# A nanobody against Caenorhabditis elegans invertebrate-type lysozyme 3

The nanobody covers a varied surface of invertebrate-type lysozyme 3 from Caenorhabditis elegans: short strands joined by a turn, helices that mix hydrophobic and acidic side chains, and a glycine-rich stretch where a helix runs into a loop.

Target sequence: DCLHCICMRESGCKPIGCNMDVGSLSCGYYQIKLPYYEDCGQPTKKSGETTEAAWKRCANDLSCATTCVENYYNRYKSQCAGTGQGACEVMARNHNGGPQGCKHSGTLGYWNGIKSCCGCS

Starting nanobody: ELQLVESGGGLVQAGGSLTVSCAASGDISNIYLMGWSRQAPGKERELVAEITRRGSIIYADTVKGRFTISRDNAKNTLYLQMNSLKPEDTAMYYCAAHQGYGPFSRAHWGQGTQVTVSG

Predicted starting complex, target first:
């Protein structure tokens, strides 16, 4: 499905820890950056825990990371209204390119890879 | 277009302190993440610190407790205060910024400022 294909594209769907990705850290199954985690509602963050610790734990836990990707999609999908894009295209392009990735031609290559993986729309 | 200019590098003795800064100009809208990376000769560029729009901060383990990242939104300037400097901190220090609408390589980089720690 769409989420599985994004997971595979980002990390081979594995909890690969954190790595330097174009000037900042990306972590885990979906290669989530810290501000992405902030925007997705910080799932599983505990009282008194630093955002950094919560982010790293969540990104490397498949269930939490998947919830974060879903929350990010839901938060920003309205900015893609009127484009005619399906849910997977919006999810993939905004995951790759930020809150308005669905409007930037630079995310089309990423989307084409996801589309080829799952046949989604 | 967004421009980033680092300054404040120089030669400093081990154990000393130095502050580098990064002035952002041009299209400064929607910067959601800024940070410092460094590159020593013959080595890969590594993250030093980053700060989000909401103020969350990450430090590399090698600099925790010695370096402080901060920013002044009124001046559009990012700072890195470096204390207890060691020779292994010698590197070109680069500022990076990520915009909400940015291209998909998605960091804008400055040209760097050299920090050299002697002794």
């Amino acid at each position: 499905d769409c989420l599985h294909c994004i997971c595979m594209r980002e990390s081979g769907c594995k909890p690969i820890g954190c790595n330097m990705d174009v000037g900042s850290l990306s972590c885990g199954y979906y290669q989530i950056k810290l501000p992405y985690y902030e925007d997705c509602g910080q799932p599983t963050k505990k009282s008194g825990e630093t955002t950094e610790a919560a982010w790293k734990r969540c990104a490397n836990d498949l269930s939490c990371a998947t919830t974060c990707v879903e929350n990010y999609y839901n938060r920003y999908k309205s900015q893609c209204a009127g484009t005619g894009q399906g849910a997977c295209e919006v999810m993939a392009r905004n995951h790759n390119g930020g809150p308005q990735g669905c409007k930037h031609s630079g995310t089309l290559g990423y989307w084409n890879g996801i589309k080829s993986c799952c046949g989604c729309s | 277009e967004l421009q980033l200019v680092e300054s404040g590098g120089g030669l400093v003795q081990a154990g000393g302190s130095l502050t580098v800064s990064c002035a952002a100009s041009g299209d400064i809208s929607n910067i959601y993440l800024m940070g410092w990376s460094r590159q020593a000769p013959g080595k890969e560029r590594e993250l030093v610190a980053e700060i989000t729009r909401r103020g969350s901060i990450i430090y590399a383990d090698t600099v925790k407790g010695r370096f402080t990242i901060s920013r002044d939104n009124a001046k559009n300037t990012l700072y890195l205060q470096m204390n207890s400097l060691k020779p292994e901190d010698t590197a070109m220090y680069y500022c990076a910024a990520h915009q909400g609408y940015g291209p998909f390589s998605r960091a804008h980089w400055g040209q760097g400022t050299q920090v050299t720690v002697s002794g």

Numbering is sequential along each chain and follows no antibody scheme. Target residues are always labelled as such, and all others belong to the binder.

At the start, CDR1 rests on target P35, while CDR2 covers target L34, E38, E52 and W55. CDR3 and the framework meet the strands and turn from target M20 to L25. All structures and binding effects here come from a model's computation, not from measurement. Each round alters the template, meaning the best design so far.

## CDR2 and CDR3 against the helices

Round 1 makes I58V+P103R, and predicted binding is improved. In CDR2, I58 touches target L25, L34, E52 and W55, whereas the shorter valine keeps only E52 and W55. In CDR3, P103 has no lasting partner, but arginine forms a salt bridge with target E10 and a backbone hydrogen bond with target N96. The backbone of F104 also bonds to that asparagine, perhaps because removing proline frees the loop. Neither substitution can take the credit alone, and both enter the template.

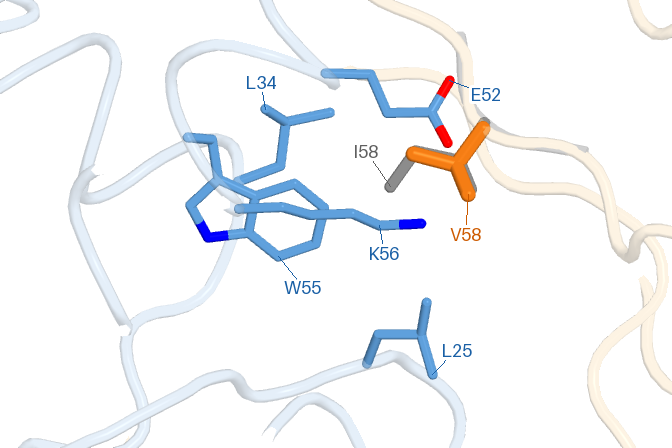
I58V beside target L25, L34, E52 and W55, with the old side chain gray, the new one orange and target residues blue. These views use one predicted model apiece and draw its polar contacts as dashes; the description keeps to bonds found in a majority of the models.

Round 2 tries V58K+Y101M, and predicted binding is far weaker. In the template, V58 lies against target E52 and W55, while Y101 of CDR3 touches target P35, Y36, Y72 and P99 and hydrogen-bonds to target D39. The variant cannot be placed reliably on the target, so there are no new contacts to explain the loss. The pair is dropped.

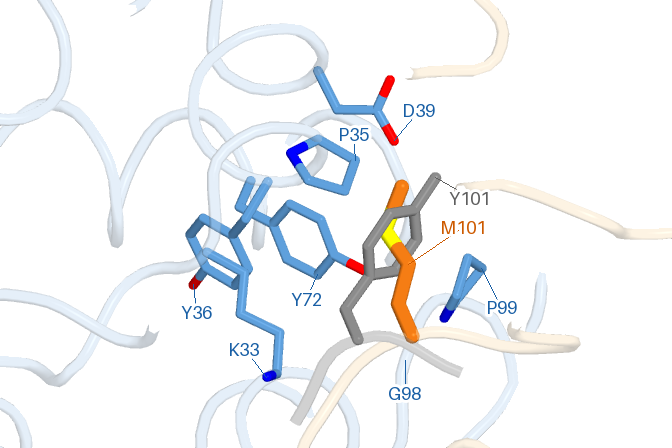
Y101M with target P35, Y36, D39, Y72 and P99.

V58F, in round 3, is expected to hurt. The ring keeps target E52 and reaches target L25 and K56, but leaves target W55. E50, R54 and H98 all lose hydrogen bonds to the target backbone, which suggests that the extra bulk disturbs how the binder sits. Valine stays.

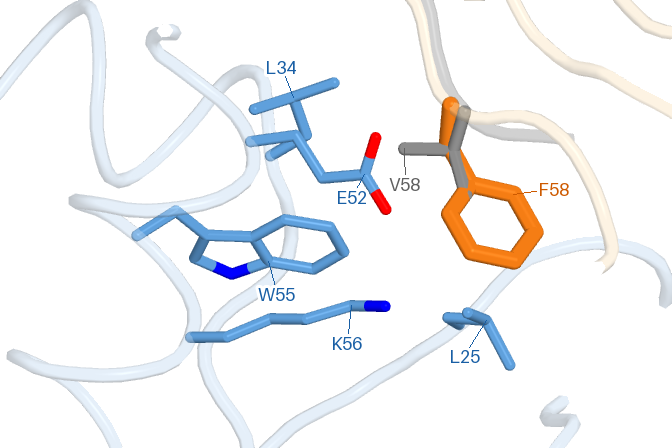
V58F among target L25, E52, W55 and K56.

Round 4 tests R54L in CDR2 and leaves predicted binding unchanged. Arginine bonds to the backbone of target E38 and pairs with target D39, but lies near the positive target R75. Leucine simply rests on target E38. Elsewhere, Y101 loses its bond to target D39 and K64 gains a salt bridge with target E52. Gains and losses may cancel, and the template keeps R54.

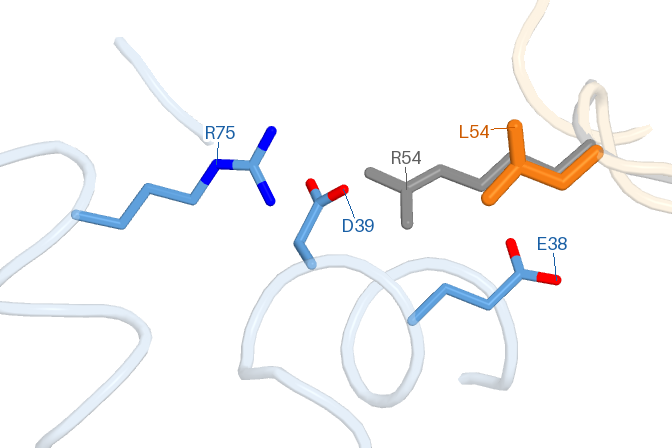
R54L near target E38, D39 and R75.

With Y101S in round 5, predicted binding is stronger. Serine gives up the ring's packing against target Y36, Y72 and P99, yet still touches target P35 and bonds to target D39. It adds a hydrogen bond to target Y72, and the R103 backbone gains one to target H95. A small hydroxyl side chain plausibly satisfies the polar groups here while letting the loop settle. S101 is carried forward.

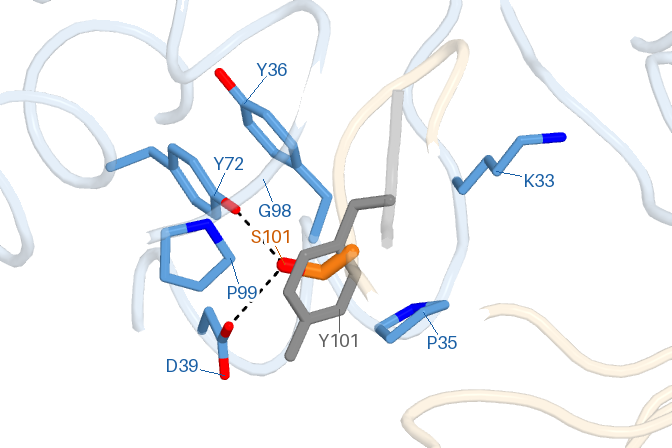
Y101S with target P35, Y36, D39, Y72 and P99.

## Around the strand turn and target N96

Round 6 introduces H98F+F104Y, both in CDR3, and the design is inferior by the score. H98 hydrogen-bonds to target S24 and the backbone of target V22. Phenylalanine lies against the same turn but can make neither bond. Y104 retains the contacts of F104 with target V22 and N96, so position 98 is the likelier cause, though it is not tested alone. Neither substitution is kept.

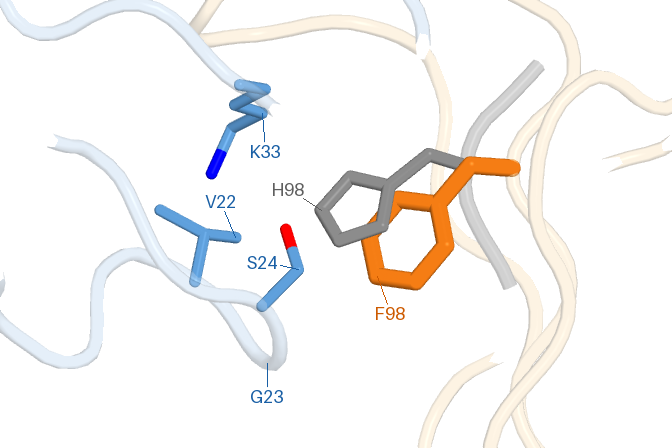
H98F beside target V22, G23 and S24.

In round 7, R54L+R103K leaves predicted binding about the same. Leucine again loses the bond to the target E38 backbone, along with the nearby repulsion from target R75. Lysine, positive like arginine, preserves the salt bridges that R103 now makes with target E10 and D21. The template stands.

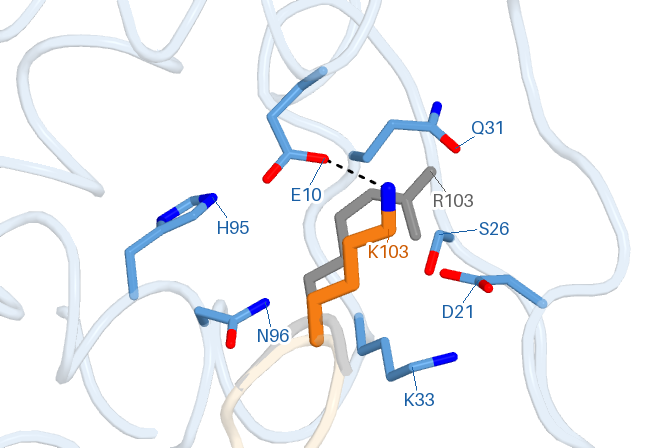
R103K with target E10, D21, Q31, H95 and N96.

Round 8 brings H98N+F104Y, and predicted binding is unchanged. Asparagine loses histidine's packing on target V22 but keeps both hydrogen bonds, while Y104 trades target V22 for target Y110. The pair is not adopted. Because round 6 shares F104Y, the comparison favors asparagine over phenylalanine at 98, probably for its hydrogen bonding.

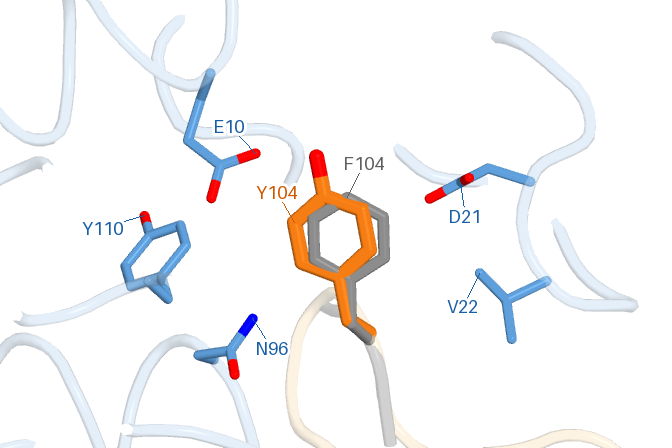
F104Y near target V22, N96 and Y110.

For F104H, in round 9, predicted binding is slightly improved. Histidine keeps the backbone bond to target N96 but loses phenylalanine's packing on target V22 and N96. A more polar ring may suit this site, although the contacts do not explain the gain. H104 joins the template.

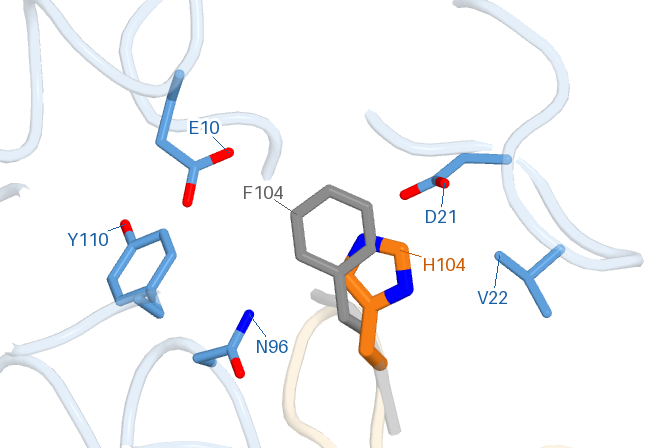
F104H with target D21, V22 and N96.

Round 10 combines Y32I+H98E, and predicted binding is greatly reduced. In CDR1, isoleucine touches target P35 as tyrosine does. E98 bonds to target S24 and forms a salt bridge with target K33, but lets go of the target V22 backbone. The binder shifts, and S101 loses target P35, D39 and Y72. The new charge pair may pull the loop out of place, though Y32I could share the blame. Both are discarded.

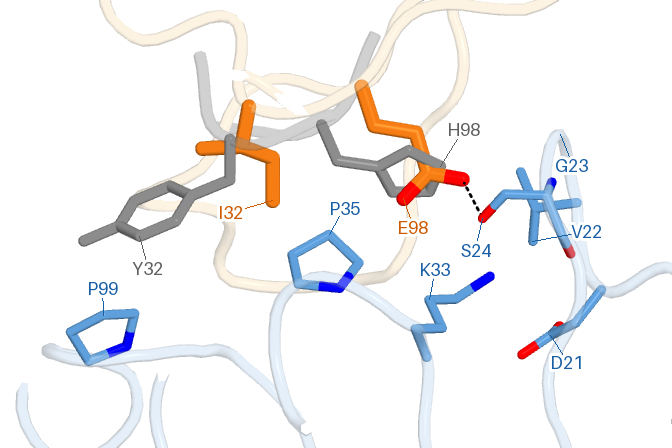
Y32I+H98E with target V22, S24, K33 and P35.

S105Y, in round 11, is expected to hurt slightly. This CDR3 serine only grazes target N96, G97 and G98, whereas tyrosine leans on target K33. The added contact does not account for the decline, and serine remains.

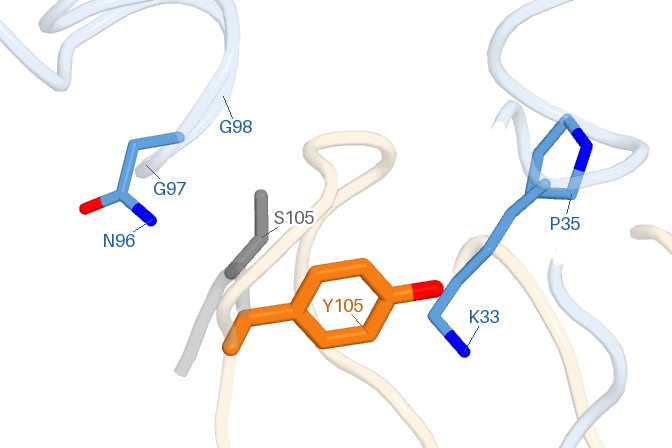
S105Y near target K33, N96, G97 and G98.

## The acidic patches at target E10 and D39

Round 12 makes R103G, with predicted binding essentially unchanged. Glycine loses the salt bridges to target E10 and D21, the packing on target Q31 and the backbone bond to target N96. Its backbone still bonds to target H95, and H104 picks up target D21. The salt bridges thus seem dispensable, or their loss is compensated. R103 stays in the template.

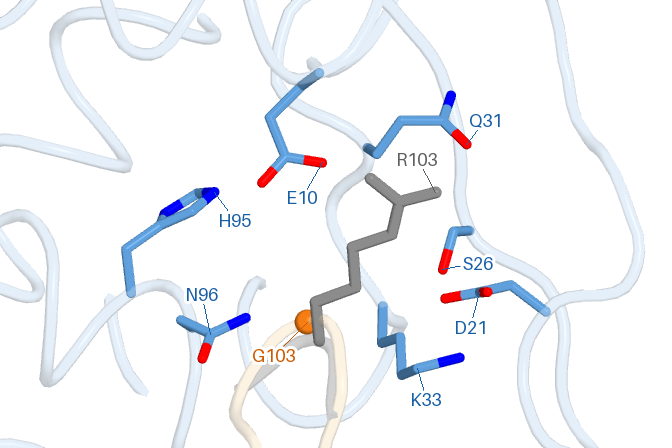
R103G with target E10, D21, Q31, H95 and N96.

In round 13, S101T+R103K probably gives weaker predicted binding. Threonine keeps serine's hydrogen bonds and, with its extra methyl group, also presses on target Y72. Lysine holds both salt bridges but loses the backbone bond to target N96. Either could contribute, and neither is retained.

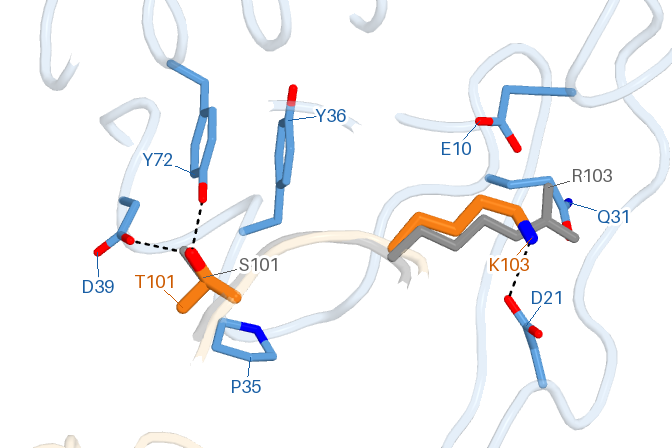
S101T+R103K with target E10, D21, P35, D39 and Y72.

Round 14 takes R103K alone, which is slightly inferior by the score. Again the salt bridges survive while the backbone bond to target N96 goes. Glycine loses that bond too without a penalty, so the contacts leave this small decline unexplained. Arginine is kept.

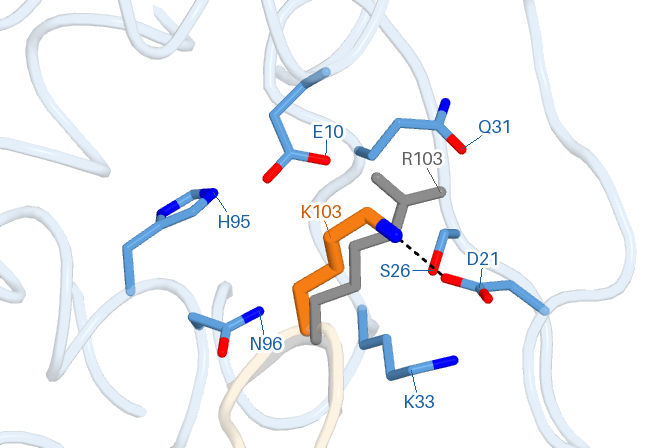
R103K beside target E10, D21, H95 and N96.

Round 15 applies S101Y, and predicted binding is reduced. Tyrosine bonds to target D39 and Y72 just as serine does, and adds packing on target K33, Y36, Y72 and P99. However, Y32 leaves target P35 and R103 loses its salt bridge to target D21. Together with round 5, this suggests that a large ring gains its contacts at its neighbors' expense. The template retains serine.

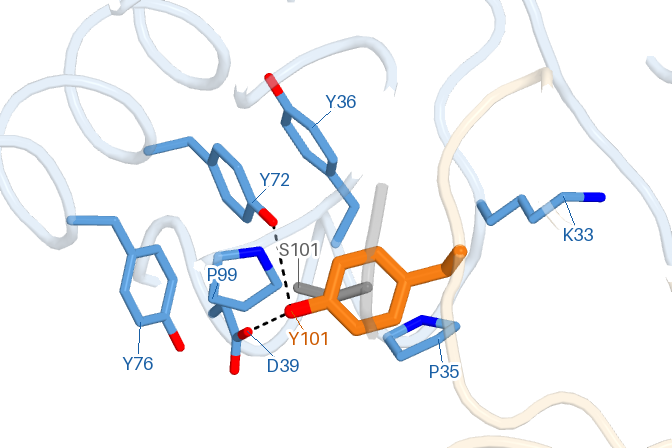
S101Y among target K33, P35, Y36, D39, Y72 and P99.

With R54L+R106E in round 16, predicted binding holds level. Leucine stays against target E38 without arginine's bond to its backbone, and R53 pairs with target D39 while approaching target R75. Position 106 in CDR3 has no persistent target contact with either charge, which may be why the reversal is tolerated. The pair is not carried forward.

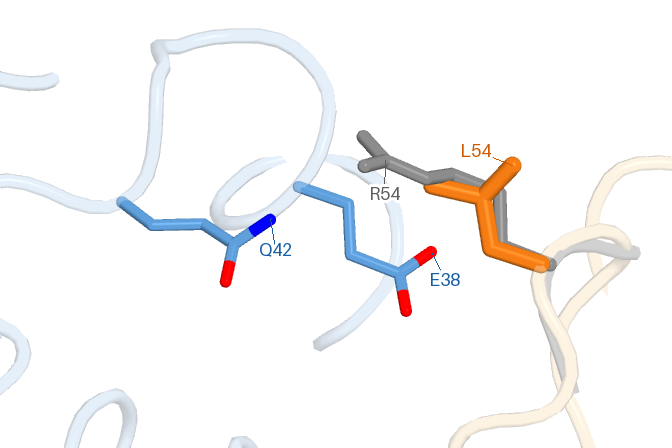
R54L near target E38 and Q42.

## The interface as a whole

The best design carries I58V+Y101S+P103R+F104H. Its predicted binding is far stronger than that of the starting nanobody, and its interface is modelled with confidence.

Final nanobody: ELQLVESGGGLVQAGGSLTVSCAASGDISNIYLMGWSRQAPGKERELVAEITRRGSIVYADTVKGRFTISRDNAKNTLYLQMNSLKPEDTAMYYCAAHQGSGRHSRAHWGQGTQVTVSG

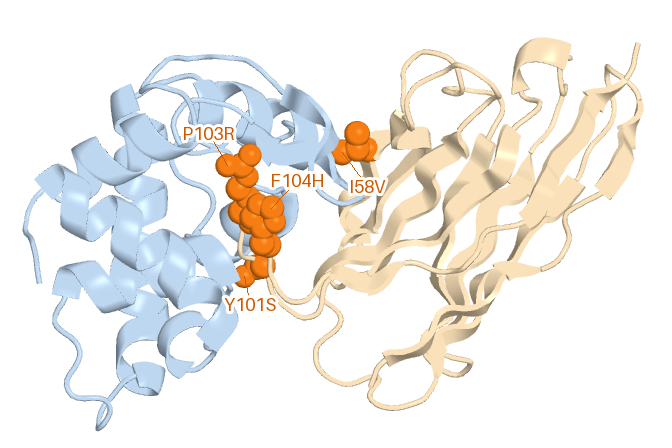
The whole final complex, with the target pale blue, the binder pale orange and side chains that differ from the start as orange spheres.

The predictions favor a binder that combines a packed base with well-placed hydrogen bonds. Y32 and L33 cover target P35, and T52 and S56 bond to target E38. L47, E50, A107 and W109 hold the strands and turn. None of these is varied alone, so their importance is inferred from contacts.

At 101, the preferred side chain is a small serine that reaches target D39 and Y72. Position 98 suits histidine or asparagine, bonding to both target V22 and S24, and position 58 suits a compact valine. The backbone at 103 and 104 pairs with target H95 and N96. Arginine and glycine do about equally well at 103, and histidine has a slight edge over phenylalanine at 104. Position 54 accepts arginine or leucine.

The predictions argue against aromatic bulk at 58 and 101 and, more mildly, against tyrosine at 105 and lysine at 103. Phenylalanine or glutamate at 98, isoleucine at 32, lysine at 58 and methionine at 101 also deserve caution, although each appears only in a pair. On this surface, preserving the modelled hydrogen bonds across the interface tends to serve better than enlarging a side chain to add contacts.